# Substitutions in a minibinder against a DUF6711 family protein

The target was a DUF6711 family protein from Pumilibacteraceae, possibly a single domain of it.

Target sequence: MDFFKVNGKKIKAPTELTVSPEILDKAERTVDGTMVVDIIGTKRKVDVSWEYLSKEDMTTLTKAIGGDKFAEITYHDNATGSLVTMTGRSEGLTYQPHYDWAKGKIMWKSVSVSFTER

Starting minibinder: GSGSKSIKFNVEYNDDGTVNVLIIAEFKDEDGNNKQVFEEFTMTIEEYEAILENGDPDEEEFKLFEGMPEEEQVEFLIKIMKEALEYQKRLEQ

Every structure and every effect on binding described here was predicted by computation, not measured.

1. With asparagine in place of the binder's Ile7 and arginine in place of Glu53, the variant scored far below the starting design and was dropped. No reliable complex was predicted. Ile7 had rested on the target's Pro97, and Glu53 had formed a salt bridge with the target's Lys63. Arginine would put like charges together there, a plausible but unseparated cause.

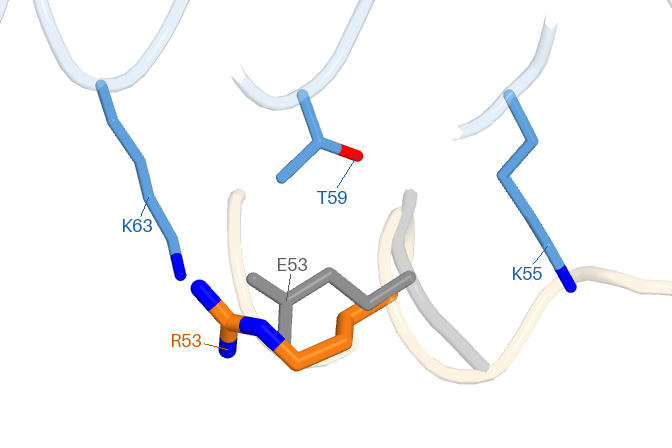
Arginine in place of Glu53, overlaid on the earlier pose near target Lys55, Thr59 and Lys63, with the old side chain gray, the new one orange and target residues blue. Here and below, any dashes link polar atoms that lie close in one sampled model; some don't hold up in repeat predictions, and the text doesn't count them.

2. Glutamate in place of Phe9, isoleucine in place of Asn10 and tyrosine in place of Phe62 gave a variant expected to be a much weaker binder, with no dependable pose. Phe9 had paired its backbone with the target's Tyr95 and packed against that residue and Pro97. A charge probably suits those rings poorly. The starting design stayed.

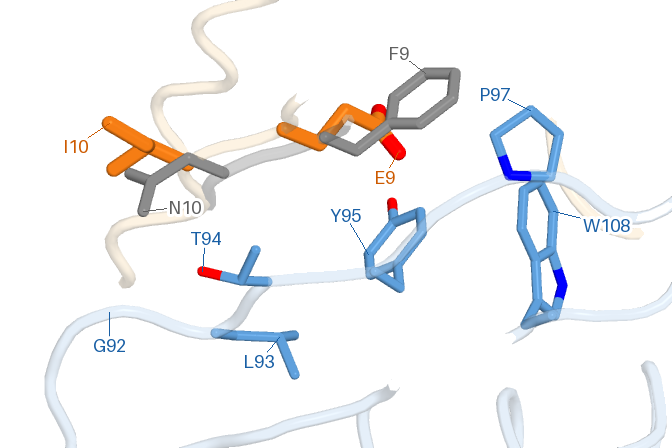
Glutamate in place of Phe9 and isoleucine in place of Asn10, overlaid on the earlier pose near target Thr94, Tyr95 and Pro97.

3. Histidine in place of Tyr13, methionine in place of Glu53, tyrosine in place of Phe65 and lysine in place of Glu66 together scored far below the starting design and were discarded. Tyr13 had lain against the target's Ile65 and Gly66, and Glu66 against its Trp101. Methionine also could not keep Glu53's salt bridge. Without a trustworthy pose, the blame could not be divided.

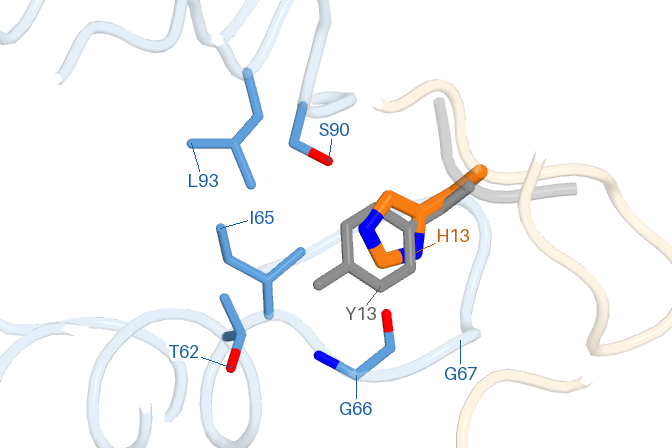
Histidine in place of Tyr13, near target Ile65, Gly66 and Gly67.

4. A variant with threonine in place of Val11 and lysine in place of Tyr48 was expected to bind far more weakly and was rejected. Its placement was uncertain. Val11 had packed on the target's Leu93 and Tyr95, while Tyr48 had touched the target's Thr62 and hydrogen-bonded to Tyr95. Both substitutions brought polarity to a largely nonpolar patch, which may explain the loss.

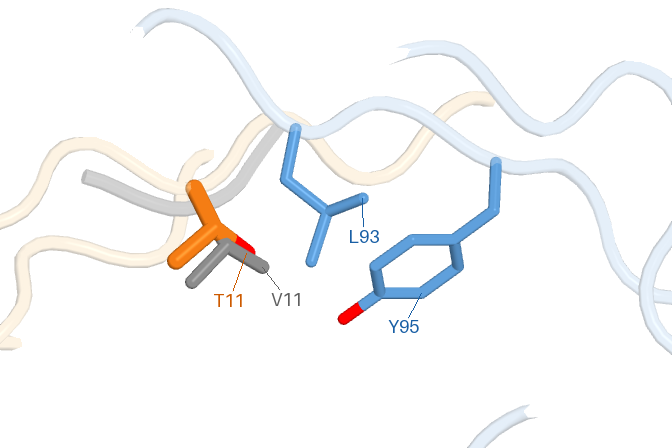
Threonine in place of Val11, near target Leu93 and Tyr95.

5. Alanine in place of Val11, glutamate in place of Tyr13, serine in place of Leu52 and phenylalanine in place of Glu53 scored far below the starting design, which remained the best so far. No convincing complex emerged. Leu52 had sat against the target's Met58, Thr62 and Trp108, and shrinking both it and Val11 probably removed much hydrophobic packing.

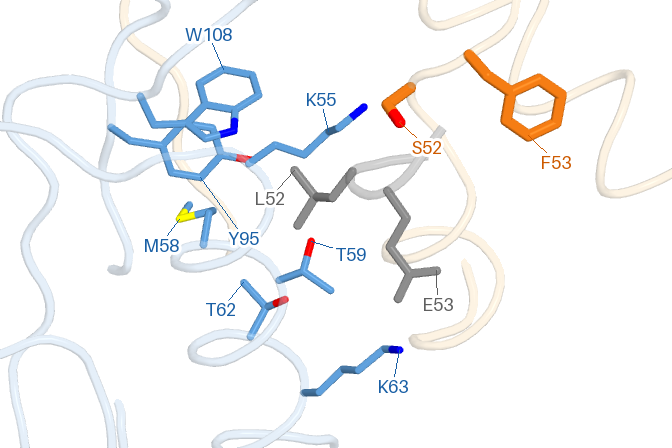
Serine in place of Leu52 and phenylalanine in place of Glu53, overlaid on the earlier pose near target Met58, Lys63 and Trp108.

6. With valine in place of Ile45 and tryptophan in place of Phe62, the variant scored above the starting design and became the best design so far. Val45, in the first helix, kept contact with the target's Gly67 and added Gly66. In the second helix, Trp62 stayed on the target's Tyr99 but exchanged Trp101 for Ile106, which the binder's Pro57 left. A compact side chain may suit the glycine loop, and a broad ring the hydrophobic surface, though neither was tested alone.

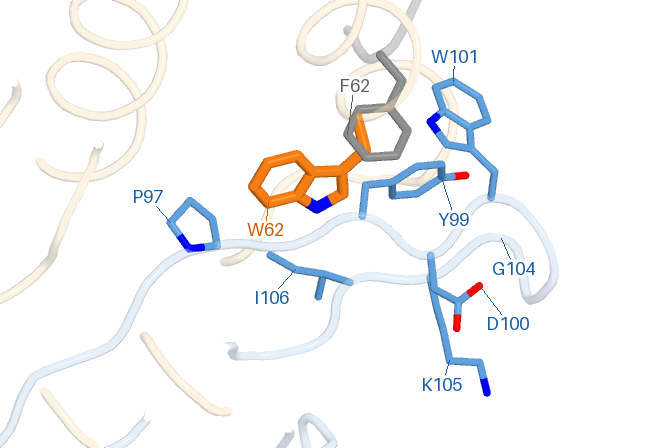
Tryptophan in place of Phe62, near target Tyr99, Trp101 and Ile106.

7. Phenylalanine in place of Asn10 and glutamine in place of Val45 were expected to make a much weaker binder and were not kept. Phe10 added the target's Gly92 to an existing contact with Thr94. Gln45 stayed on the target's Gly66 and traded packing on Gly67 for a hydrogen bond to its backbone. These contacts did not explain so large a fall.

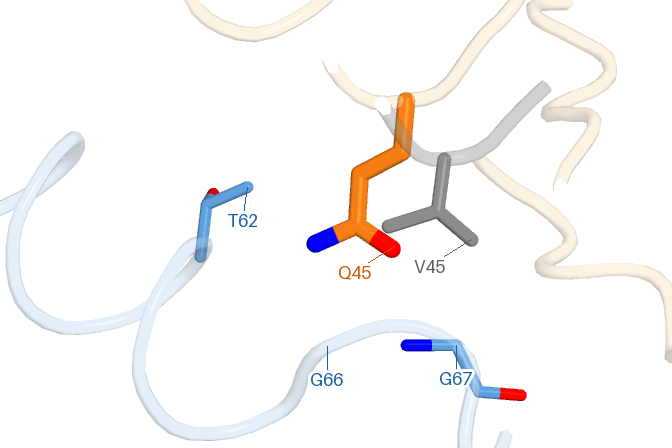
Glutamine in place of Val45, near target Thr62, Gly66 and Gly67.

8. Lysine in place of Asn10, methionine in place of Leu52 and glutamate in place of Tyr87 scored above the best design so far, and all were carried forward. Leu52 had been touching the target's Thr62 and Trp108. Met52 reached the target's Met58, Tyr95 and Trp108, with a backbone hydrogen bond to Thr59. Its flexible chain may have fitted this patch better, but that was not isolated. Lys10 kept the contact with the target's Thr94, and position 87 stayed out of the interface.

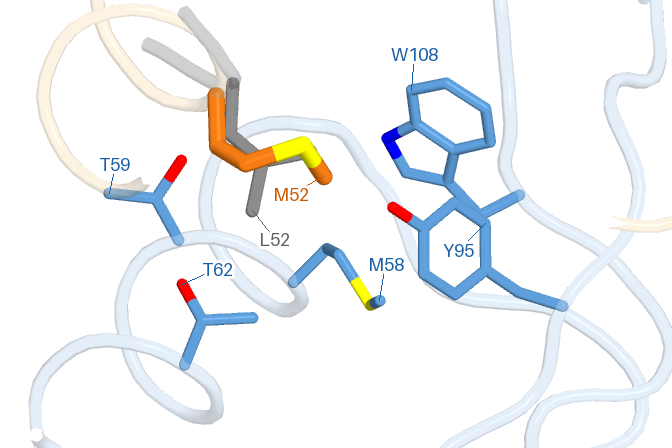
Methionine in place of Leu52, near target Met58, Tyr95 and Trp108.

9. Serine in place of Ile7 and leucine in place of Glu66 produced a variant expected to be a far weaker binder, which was set aside without a credible pose. Ile7 had only grazed the target by this stage. Glu66 had hydrogen-bonded to the backbone of the target's Tyr99, something a leucine side chain cannot do, so it seemed the likelier cause.

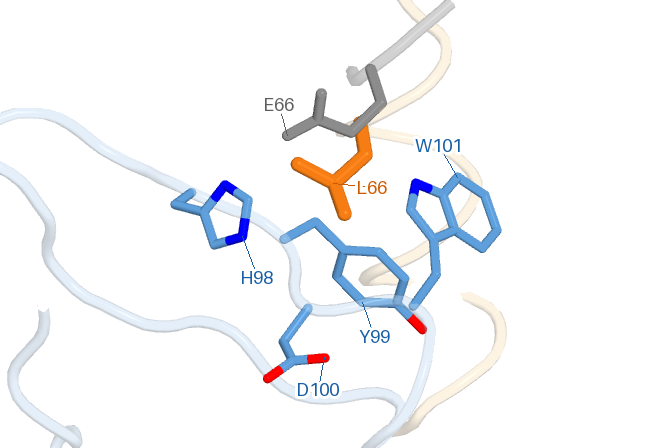
Leucine in place of Glu66, overlaid on the earlier pose near target His98, Tyr99 and Trp101.

10. Leucine in place of the binder's Lys63, on its own, scored far below the best design so far, so lysine stayed. Both side chains packed on the target's Tyr99 and Trp101. Elsewhere, the binder's Phe9 lost the target's Trp108, and its Leu77 lost the target's Pro97. Lysine can lay its long chain and positive charge against aromatic rings, which branched leucine may have failed to replace.

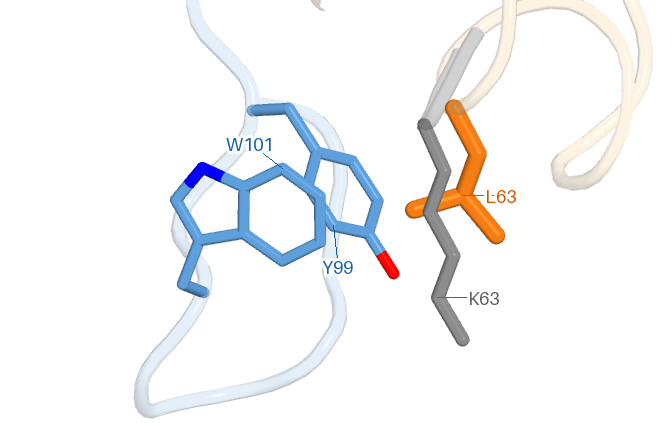
Leucine in place of the binder's Lys63, near target Tyr99 and Trp101.

11. Proline in place of Ile7, threonine in place of Val45, threonine in place of Ile51 and isoleucine in place of Gly55 were expected to weaken binding greatly, and the variant was abandoned. It had no reliable pose. Of the replaced residues, only Val45 had made steady contact, with the target's Gly66 and Gly67. A hydroxyl might be unwelcome there, or the other substitutions might have disturbed the binder's fold.

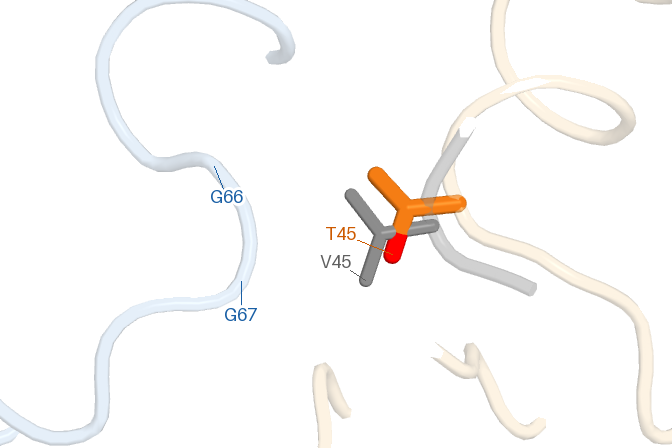
Threonine in place of Val45, overlaid on the earlier pose near target Gly66 and Gly67.

12. The variant with glutamate in place of Phe9 and asparagine in place of Lys10 scored far below the best design so far and was dropped, its pose unresolved. Phe9 had nestled among the target's Tyr95, Pro97 and Trp108. Since earlier designs had tolerated Asn10, and Glu9 had also featured in variant 2, replacing the ring with a charge was the probable cause.

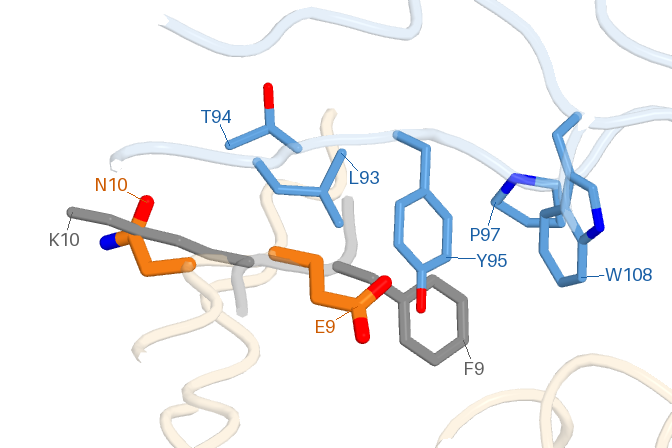
Glutamate in place of Phe9 and asparagine in place of Lys10, overlaid on the earlier pose near target Thr94, Tyr95, Pro97 and Trp108.

13. With only leucine in place of Glu49, the variant was expected to be a stronger binder and became the best design so far. Glu49 had leaned on the target's Lys63 without forming a salt bridge. Leu49 packed on the target's Thr62 instead, suggesting that nonpolar contact was worth more here than charge. The binder's Asp15 also switched its salt bridge from the target's Arg89 to Lys69.

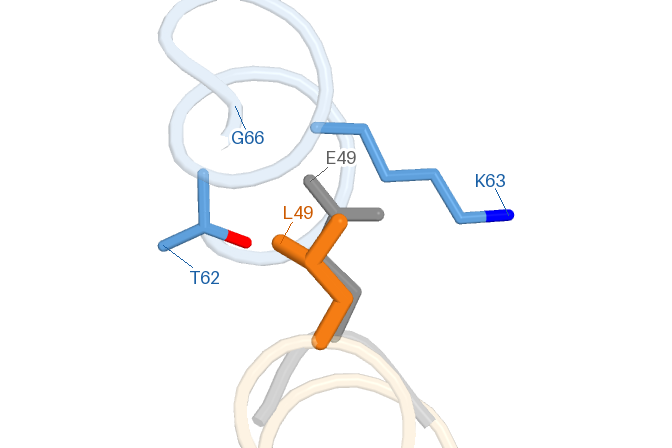
Leucine in place of Glu49, near target Thr62, Lys63 and Gly66.

14. Proline in place of Ile7 and methionine in place of Pro57 scored about level with the best design so far and were not adopted. Position 7 only brushed the target before and after, and Met57 lost proline's faint contact with the target's Ile106. These loop residues apparently contributed little, and Pro7 alone was unlikely to explain variant 11.

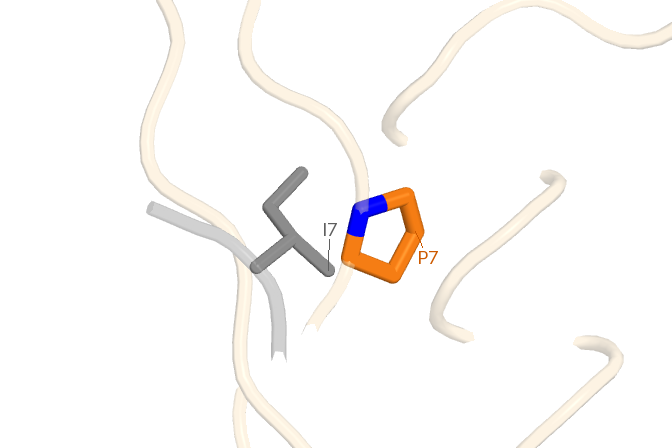
Proline in place of Ile7, with no target residue near enough to draw.

15. Phenylalanine in place of both Tyr48 and Trp62 left predicted binding about unchanged, so the best design so far stood. Phe48 kept the contact with the target's Thr62. Phe62 still packed on the target's Pro97, Ile106 and Trp108, but lost Tyr99 and a hydrogen bond to the His98 backbone. Unless the effects cancelled, the rings mattered more than their polar groups.

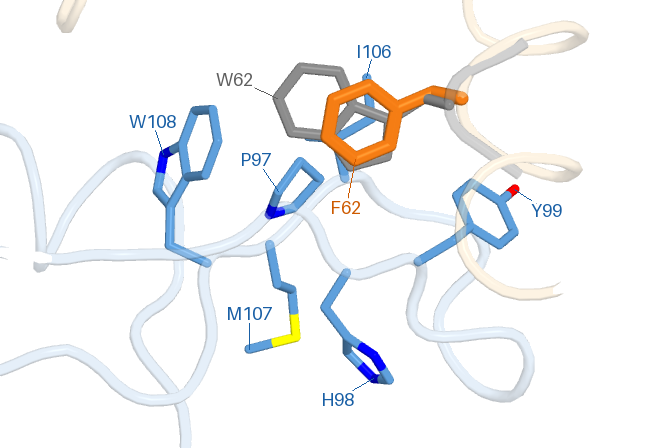
Phenylalanine in place of Trp62, near target Pro97, His98, Ile106 and Trp108.

16. Glutamate in place of Lys10, aspartate in place of Glu12 and methionine in place of Glu66 scored below the best design so far and were rejected. Position 10 stayed on the target's Thr94, and position 12 had no steady contact. Glu66 had made a hydrogen bond to the target's His98 and a salt bridge to Lys109, whereas Met66 merely packed on the target's Tyr99 and Trp101. Losing those polar links may have been the cost.

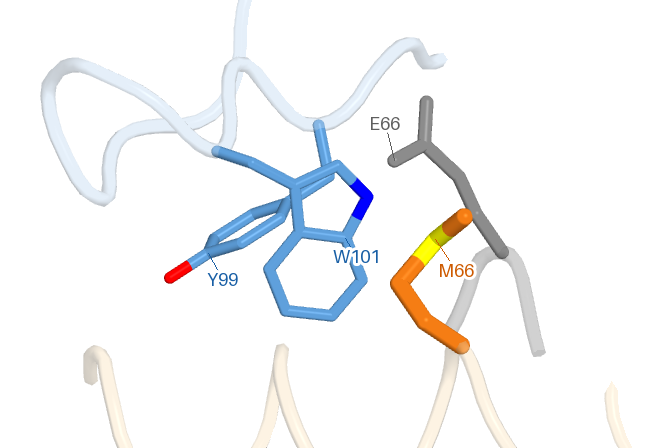
Methionine in place of Glu66, with the old binder overlaid on the new pose, near target Tyr99 and Trp101.

17. Phenylalanine in place of Tyr48, tyrosine in place of Asn54, isoleucine in place of Gly55 and methionine in place of Pro57 were expected to give a stronger binder, and all were kept. Phe48 stayed on the target's Thr62. Tyr54 still only skimmed the target's Lys55, and Ile55 retained a backbone hydrogen bond to it. Met57 turned a glancing contact with the target's Ile106 into packing. Phe48 and Met57 had each appeared in a neutral variant, so the gain may have depended on the reshaped loop as a whole.

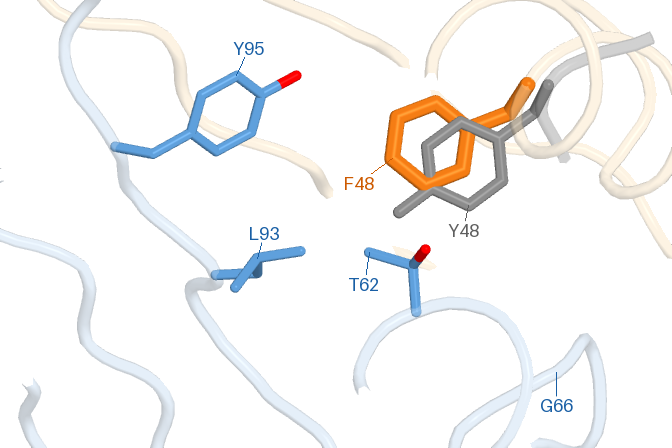
Phenylalanine in place of Tyr48, near target Thr62, Leu93 and Tyr95.

18. Asparagine in place of Tyr13, isoleucine in place of Phe48, leucine in place of Met52 and tyrosine in place of Ile55 scored below the best design so far and were discarded. Asn13 left the target's Ile65 for backbone hydrogen bonds to Gly66 and Asp68, and Ile48 scarcely reached the target's Thr62. Leu52 kept methionine's partners, while Tyr55 exchanged the bond to the target's Lys55 for packing on Trp108. The lost aromatic packing at positions 13 and 48 may have outweighed these gains.

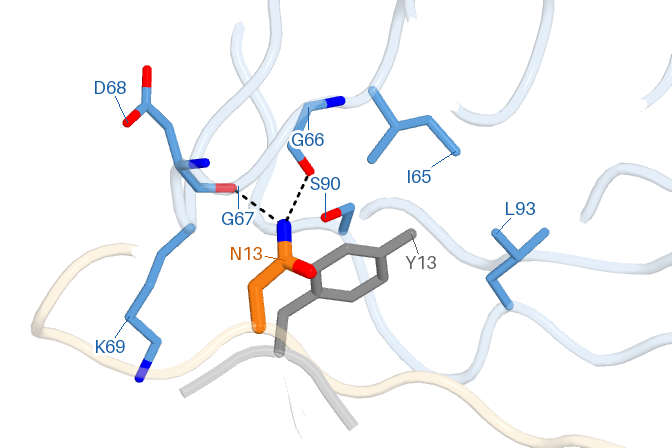
Asparagine in place of Tyr13, near target Ile65, Gly66 and Asp68.

The best design overall was variant 17, which included the substitutions of variants 6, 8 and 13. It scored far above the starting design, and its interface was predicted with confidence.

Final sequence: GSGSKSIKFKVEYNDDGTVNVLIIAEFKDEDGNNKQVFEEFTMTVEEFLAIMEYIDMDEEEWKLFEGMPEEEQVEFLIKIMKEALEEQKRLEQ

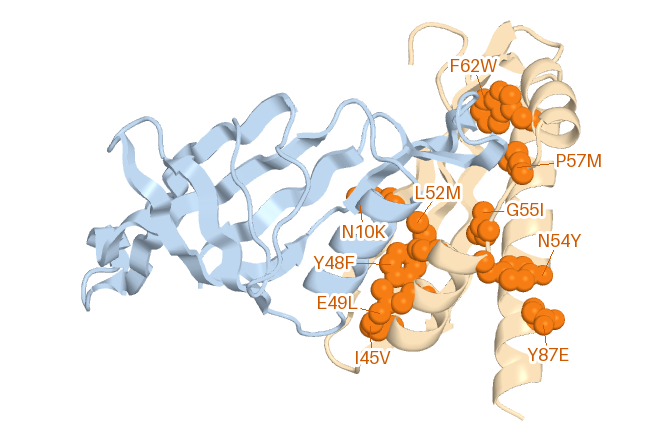
The final complex, with the target pale blue, the binder pale orange and side chains that differ from the start as orange spheres.

The predictions favored a binder strand paired with the target's Leu93 and Tyr95, carrying nonpolar Phe9 and Val11 and aromatic Tyr13. Along the target's helix and glycine loop, they favored compact valine at binder position 45, an aromatic ring at 48, leucine at 49 and a sizeable hydrophobic residue such as methionine at 52. The target's surface from Pro97 to Trp101 suited tryptophan or phenylalanine at binder position 62 and lysine at 63. Around this core, the binder's Asp15, Glu53 and Asp56 met positive target residues, and every variant that replaced Glu53 or Glu66 scored lower, though always with other substitutions present.

The clearest things to avoid were leucine at binder position 63 and glutamate at 9. More tentatively, the predictions disfavored making positions 11, 45, 48 or 52 polar, or giving up the ring at 13.